# Single edits to a nanobody designed against ArsD

The target was the arsenite efflux transporter metallochaperone ArsD from Bacillaceae, possibly just one domain of it: MKIDIFDPAMCCATGVCGPSVDPVLTRVANTIFLLEKRGIDIHRYNLTNDTEAFISNTTIQKLLDEKGSDALPATIVDGELVKEGTYPTNEEFARWSNVNEKDLIVETPSSKTTGIDLNSLKK

The starting binder was a 117-residue nanobody (VHH): QLQLVESGGGLVQAGGSLRLSCTASGSIRIMGWFRQGPGKEREFVASIFSRFGETYYVDSVKGRFTISRDNAKNTLYLQMNSLKSEDTAVYYCAAVPADTDEGYFHWGKGTRVTVSS

Predicted structure:
């Protein structure tokens, strides 16, 4: 099982943009981290910093040729494009990875009340 | 049978400029420039997609290099300004043909750029 996530170009990737990371990006980063700790083969690529990965992947290359960068983010599972235009949900990640969704996020709406917060998950 | 013919390399003083050219035979999905410095692995420099004209650059060349394409001549350009010694490398034109399902890059022979202090 191999999951590849191809991110769009991010203004904040240079460190000069100013806007904070939105909650969807924070969730995806935390989920990817937890899946990696479980030994799942999951990788994330940024269009700005990892451009060669995008242009060397035939599926992504064709996606960008046909629809442009607005088709990103894109998710590929075992070589098959399974999501474009949005990031996967934790339910989708759990299904593809054959893990329990509860293992990815204990309390999704809570940021600080249960002893699990976004900062604790990043450690 | 994609053929890529590069030109424009040479010796230039730091702070100077060069313009590289690469002419391709046939229809192209994507074109770009890669480079290999002394003792280093080949690295991506810049690319441009044919259909939407989107351009991408490695961080180290942003603001100094400009990639462009003349579709009528099927020619890719790399304008290199404010050159630094770390830009010394063999520069390779690379392209993916539009008329196949294969996504493999075809590579030119390379053109050498040497930046002296």
């Amino acid at each position: 099982m191999k999951i590849d996530i191809f991110d769009p170009a991010m203004c904040c990737a240079t460190g000069v943009c100013g806007p904070s990371v939105d909650p969807v990006l924070t969730r995806v980063a935390n989920t990817i981290f937890l899946l990696e700790k479980r030994g799942i083969d999951i990788h994330r690529y940024n269009l700005t910093n990892d451009t060669e990965a995008f242009i060397s992947n035939t599926t992504i290359q064709k996606l960008l040729d046909e629809k442009g960068s607005d088709a990103l983010p894109a998710t590929i599972v075992d070589g098959e494009l399974v999501k474009e235009g949005t990031y996967p949900t934790n339910e989708e990640f759990a299904r593809w990875s054959n893990v329990n969704e509860k293992d990815l996020i204990v309390e999704t709406p809570s940021s600080k009340t249960t002893g699990i917060d976004l900062n604790s998950l990043k450690k | 049978q994609l053929q890529l013919v590069e030109s424009g390399g040479g010796l230039v003083q730091a702070g100077g400029s060069l313009r590289l050219s690469c002419t391709a035979s046939g229809s192209i999905r994507i074109m770009g420039w890669f480079r290999q410095g002394p003792g280093k692995e080949r690295e991506f420099v810049a690319s441009i997609f044919s259909r939407f004209g989107e351009t991408y650059y490695v961080d180290s060349v942003k603001g100094r290099f400009t990639i462009s394409r003349d579709n009528a001549k099927n020619t890719l350009y790399l304008q290199m300004n404010s050159l630094k010694s770390e830009d010394t490398a063999v520069y390779y034109c690379a392209a993916v043909p539009a008329d196949t399902d294969e996504g493999y890059f075809h590579w030119g022979k390379g053109t050498r750029v040497t930046v002296s202090s």

Residues are numbered sequentially along each chain, without an antibody numbering scheme. The site on ArsD was a mostly helical surface, with hydrophobic I55 and L64 among polar and charged residues such as T51, E52, Q61, K62 and D65. Target loops added L47, G68 and S69. The nanobody met this surface with all three complementarity-determining regions (CDRs) and two framework phenylalanines, F34 and F44.

All structures were predicted, and changes in binding were judged by a computed interface score rather than by experiment.

## E54I

The E54I edit in CDR2 was disfavored by the calculation relative to the starting design. The glutamate had rested against the target's G68 and S69, hydrogen-bonding to both the backbone and side chain of the serine. The mutant could not be placed reliably on ArsD, but a hydrophobic branch is plausibly a poor substitute for an acidic group beside this polar loop.

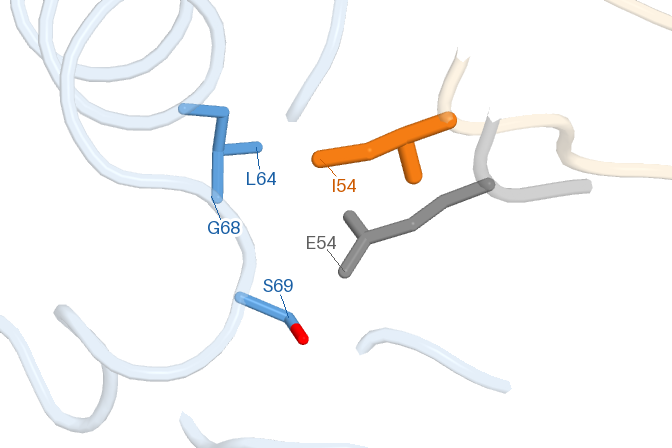
E54I is shown with the old side chain in gray, the new one in orange, and target residues L64, G68 and S69 in blue. Dashes in these pictures mark polar contacts in a single prediction; the text follows the consensus of the predictions, so the two can differ.

## F105V

F105V, in CDR3, also underperformed the starting design in silico. The phenylalanine had packed against the target's I55, one of the site's few hydrophobic side chains. Valine probably offered too little surface to replace the ring, although the predicted complex was too uncertain to show this.

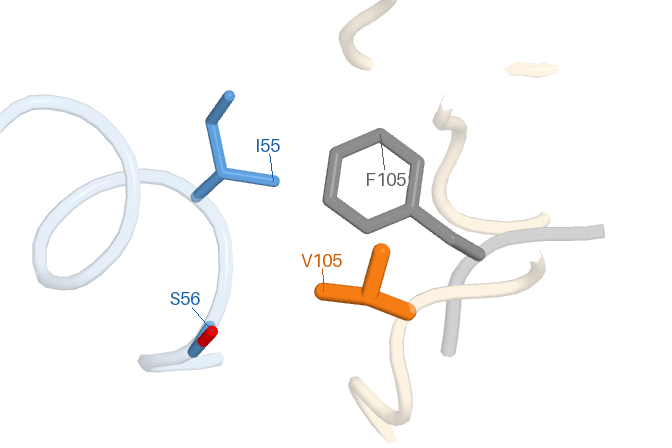
F105V is shown with target residues I55 and S56.

## F49W

Predicted binding was reduced by F49W. This CDR2 phenylalanine had spanned the target's I55 and L64, a natural setting for a nonpolar ring. No dependable binding geometry emerged with tryptophan, so it is only an inference that the larger indole did not fit.

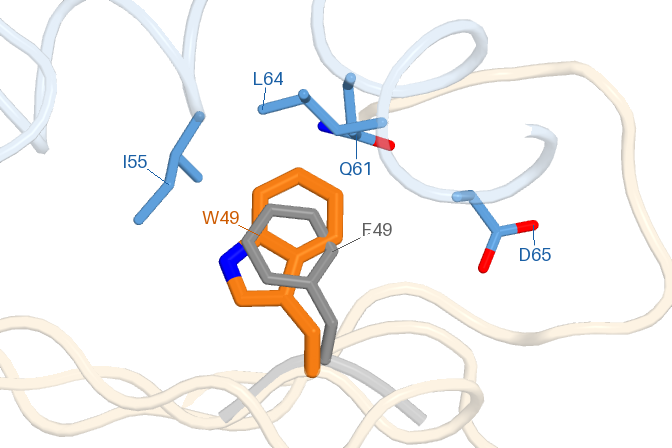
F49W is shown with target residues I55, Q61, L64 and D65.

## I30Y

The CDR1 mutant I30Y was inferior by the score. Isoleucine had been one of several binder side chains gathered around the target's I55. Tyrosine may have been too bulky and rigid for that shared space, though the model gave no trustworthy arrangement to inspect.

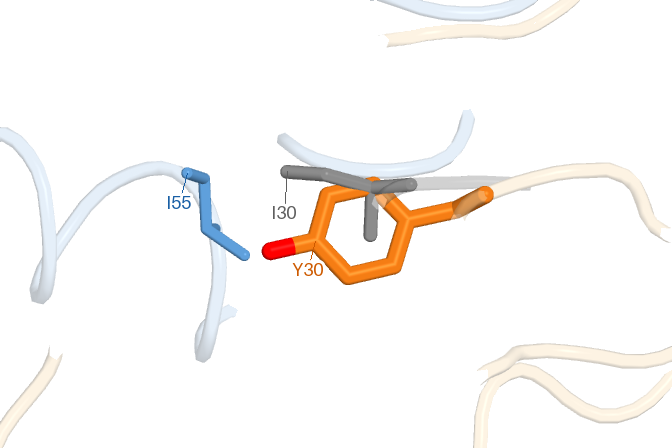
I30Y is shown with the target's I55.

## Y56D

Y56D, at the end of CDR2, was computed to be unfavorable, and the starting design remained the best design so far. The tyrosine had lain against the target's L47 and T51, while the mutant's position on ArsD was uncertain. A short, charged aspartate would be expected to cover the leucine and the threonine methyl group poorly.

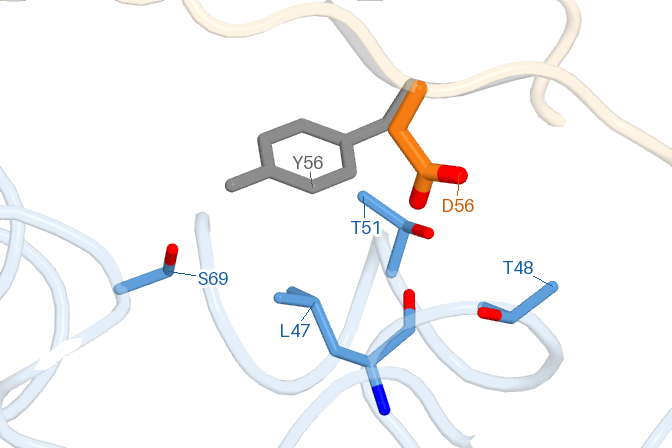
Y56D is shown laid onto the earlier design's pose, with target residues L47, T48, T51 and S69.

## T100S

T100S, in CDR3, was favored by the calculation and became the best design so far. Threonine had made no consistent contact with ArsD, and serine only grazed the target's K62. Nearby, the backbone of binder E102 gained a hydrogen bond to target T58, while binder D101 lost its salt bridge to K62. Removing a methyl group may have let the loop settle differently, which would make the benefit indirect.

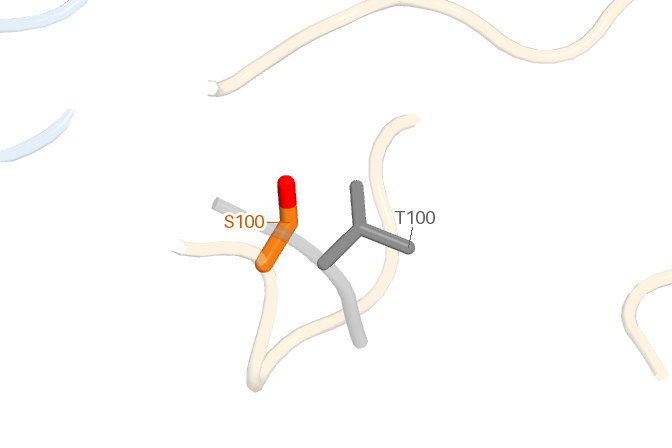
T100S is shown with no target residue close enough to draw.

## E54H

Added to the T100S design, E54H reduced predicted binding and was dropped. Histidine still touched the target's G68 but lost the packing and hydrogen bonds with S69. A new contact between binder F34 and target I55 did not compensate. Histidine is polar but usually neutral, so this result and E54I together suggested that the negative charge mattered.

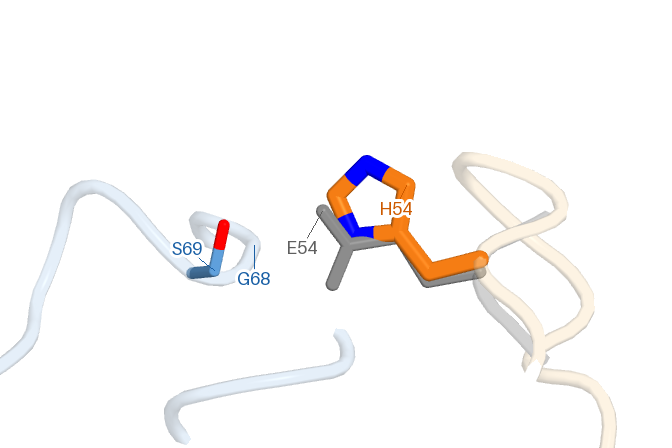
E54H is shown with target residues G68 and S69.

## V96L

The CDR3 edit V96L was strongly disfavored by the calculation. Valine had sat against the target's Q61, which also hydrogen-bonded to binder R29 and the backbone of binder G103. With leucine, the model found no convincing way to seat the nanobody. Even one extra carbon and a shifted branch point may have crowded this closely surrounded glutamine.

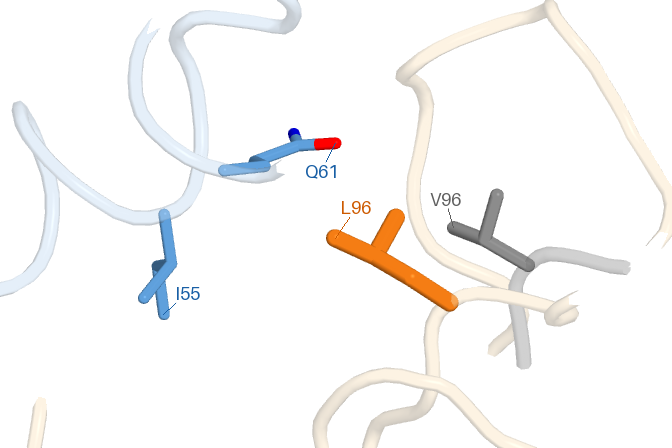
V96L is shown with target residues I55 and Q61.

## R29H

R29H, in CDR1, was far inferior by the score. Arginine had hydrogen-bonded to the target's Q61 and packed along Q61, K62 and D65, despite the like charge of K62. The mutant's contacts could not be read with confidence. Histidine presumably lacked the reach and flexibility to follow the helix in the same way.

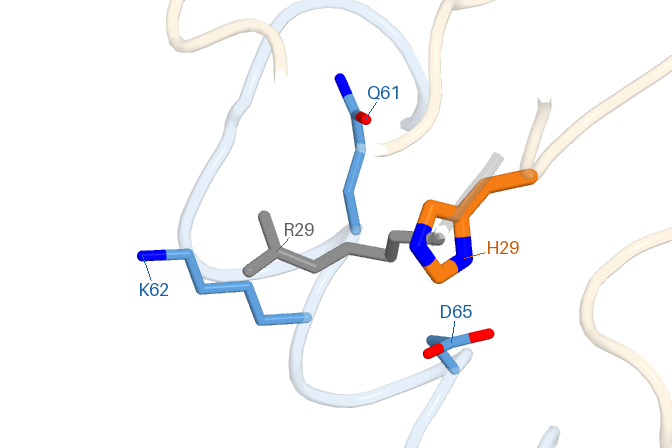
R29H is shown with target residues Q61, K62 and D65.

## F105I

F105I underperformed the T100S design in silico. Isoleucine kept the contact with the target's I55, but binder F44 lost its own contact with that residue. With both valine and isoleucine disfavored, hydrophobicity alone seemed insufficient here, and the broad aromatic ring may have helped organize the surrounding packing.

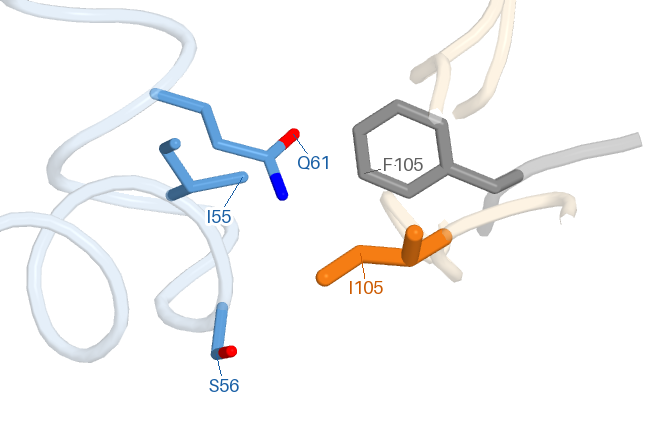
F105I is shown with target residues I55, S56 and Q61.

## E54D

Predicted binding was essentially unchanged by E54D, and the glutamate was retained. The shorter aspartate only brushed the target's G68 and S69 and made neither of glutamate's hydrogen bonds. Those bonds therefore seemed dispensable. A preference for negative charge better fitted all three replacements, although no salt bridge was seen that would explain it.

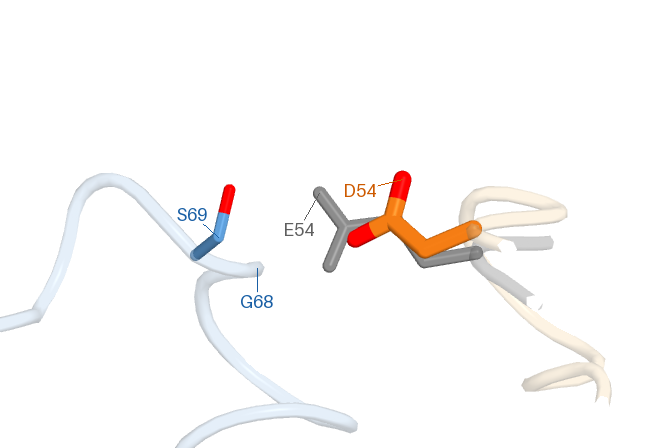
E54D is shown with target residues G68 and S69.

## I28T

I28T, in CDR1, improved predicted binding, making I28T/T100S the best design so far. Neither isoleucine nor threonine made a persistent contact with ArsD, though the backbone of binder S50 gained a hydrogen bond to target D65. The smaller, more polar residue may have subtly changed how the loops sat, but direct contacts did not explain the result.

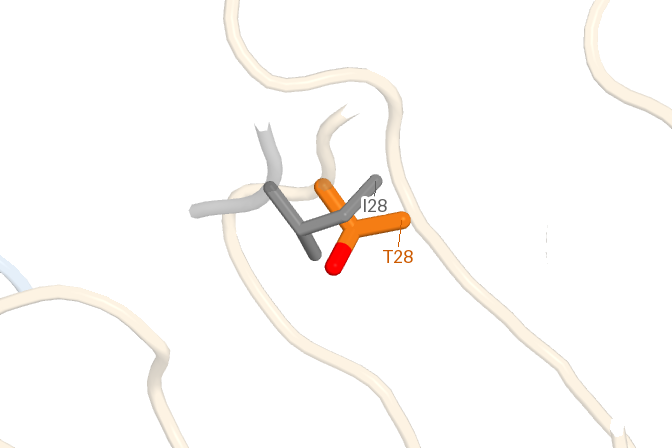
I28T is shown with no target residue near enough to include.

## I30M

I30M was about level with I28T/T100S by the score and was not carried forward. Isoleucine had by now touched both I55 and Q61 on the target, and methionine kept only I55. Elsewhere, binder F34 gained packing against I55 and binder R51 formed a salt bridge with target E66, so gains and losses may have cancelled. A flexible aliphatic chain apparently fitted more easily than tyrosine had.

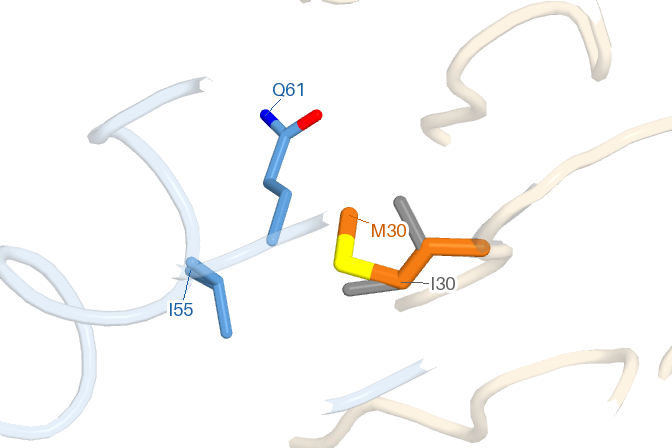
I30M is shown with target residues I55 and Q61.

## V96Y

V96Y was computed to be highly unfavorable. Valine had fitted against the target's Q61, whereas the tyrosine mutant yielded no credible binding mode. Two larger residues, one aliphatic and one aromatic, had now incurred large penalties, which pointed to a tight size limit at this position.

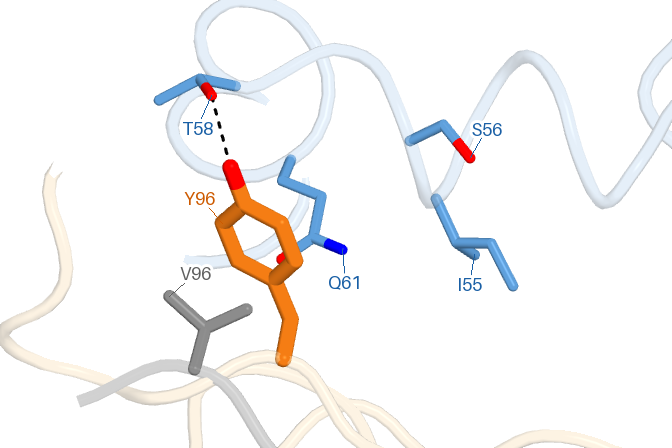
V96Y is shown with target residues I55, S56, T58 and Q61.

## G103S

G103S, in CDR3, was inferior by the score and was set aside. Serine preserved glycine's backbone hydrogen bond to the target's Q61. It also bonded to the backbone of target S56, packed against target T58, and hydrogen-bonded to T58 through both side chain and backbone.

However, binder F49 lost its contact with target I55, and binder E102 lost its backbone bond to T58. Making room for a side chain may have disturbed more valuable interactions. New hydrogen bonds can also bring little net gain, since they replace bonds to water.

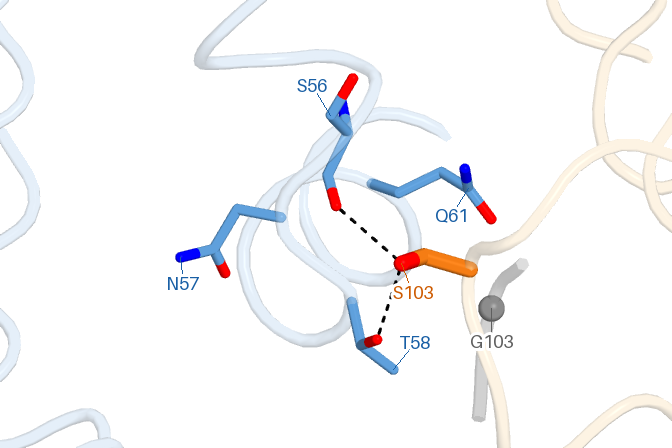
G103S is shown with target residues S56, N57, T58 and Q61.

## F52S

The CDR2 mutant F52S outperformed I28T/T100S in silico, and the edit was kept. Phenylalanine had leaned on the target's K67 and G68, which offer a ring little hydrophobic surface. Serine retained the backbone-to-backbone hydrogen bond with target D65, packed against that residue, and added a hydrogen bond to the backbone of target L64. Binder R51 also gained a salt bridge with target E66. A small hydroxyl-bearing side chain probably suited the polar end of this helix better.

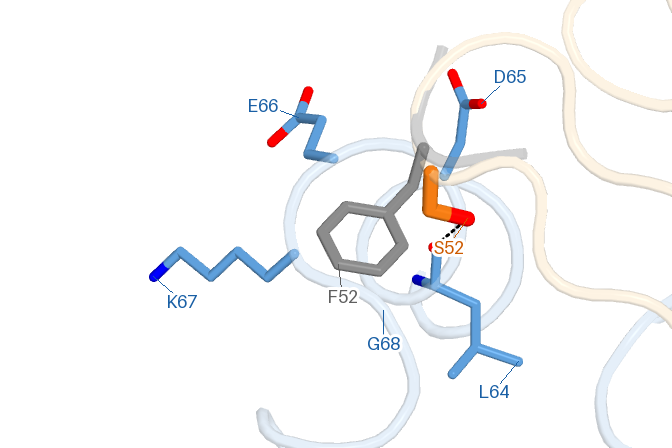
F52S is shown with target residues L64, D65, E66, K67 and G68.

## I28T/F52S/T100S

The best design overall carried I28T/F52S/T100S. It was far superior to the starting design by the score, and its interface was predicted with confidence.

Its sequence was: QLQLVESGGGLVQAGGSLRLSCTASGSTRIMGWFRQGPGKEREFVASIFSRSGETYYVDSVKGRFTISRDNAKNTLYLQMNSLKSEDTAVYYCAAVPADSDEGYFHWGKGTRVTVSS

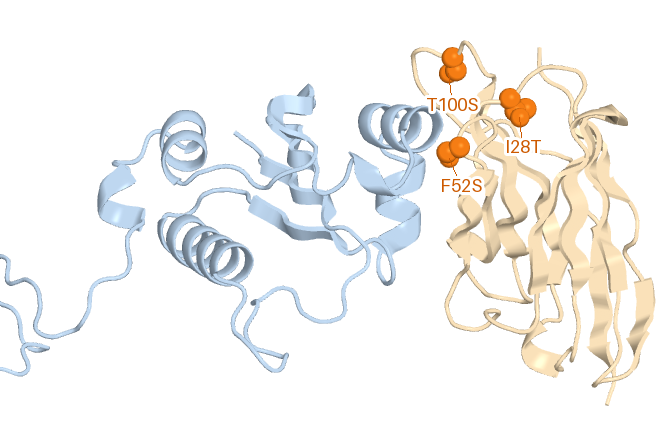
The final complex is shown with ArsD in pale blue, the nanobody in pale orange, and the side chains changed by I28T/F52S/T100S as orange spheres.

## What ArsD wants from a binder

The predictions favored hydrophobic packing around the target's I55, supplied by binder I30, F44, F49 and F105. Phenylalanine was preferred to tryptophan at 49 and to branched aliphatic residues at 105. Position 30 accepted isoleucine or methionine, while tyrosine was disfavored. Binder Y56, covering target L47 and T51, was preferred to aspartate.

The largest computed penalties arose around the target's Q61. There the calculation favored a long arginine at binder position 29 and a compact valine at 96, with a less marked preference for glycine at 103. Toward target residues L64 to S69, it favored a small hydrogen-bonding serine at binder position 52 and an acidic residue at 54. Threonine at 28 and serine at 100 improved predicted binding with little or no direct contact.

The predictions argued against enlarging binder V96, replacing R29 with histidine, removing the charge at 54, or trading away the rings at 56 and 105. They also disfavored serine at 103, where extra hydrogen bonds came with a loss of packing on the target's I55.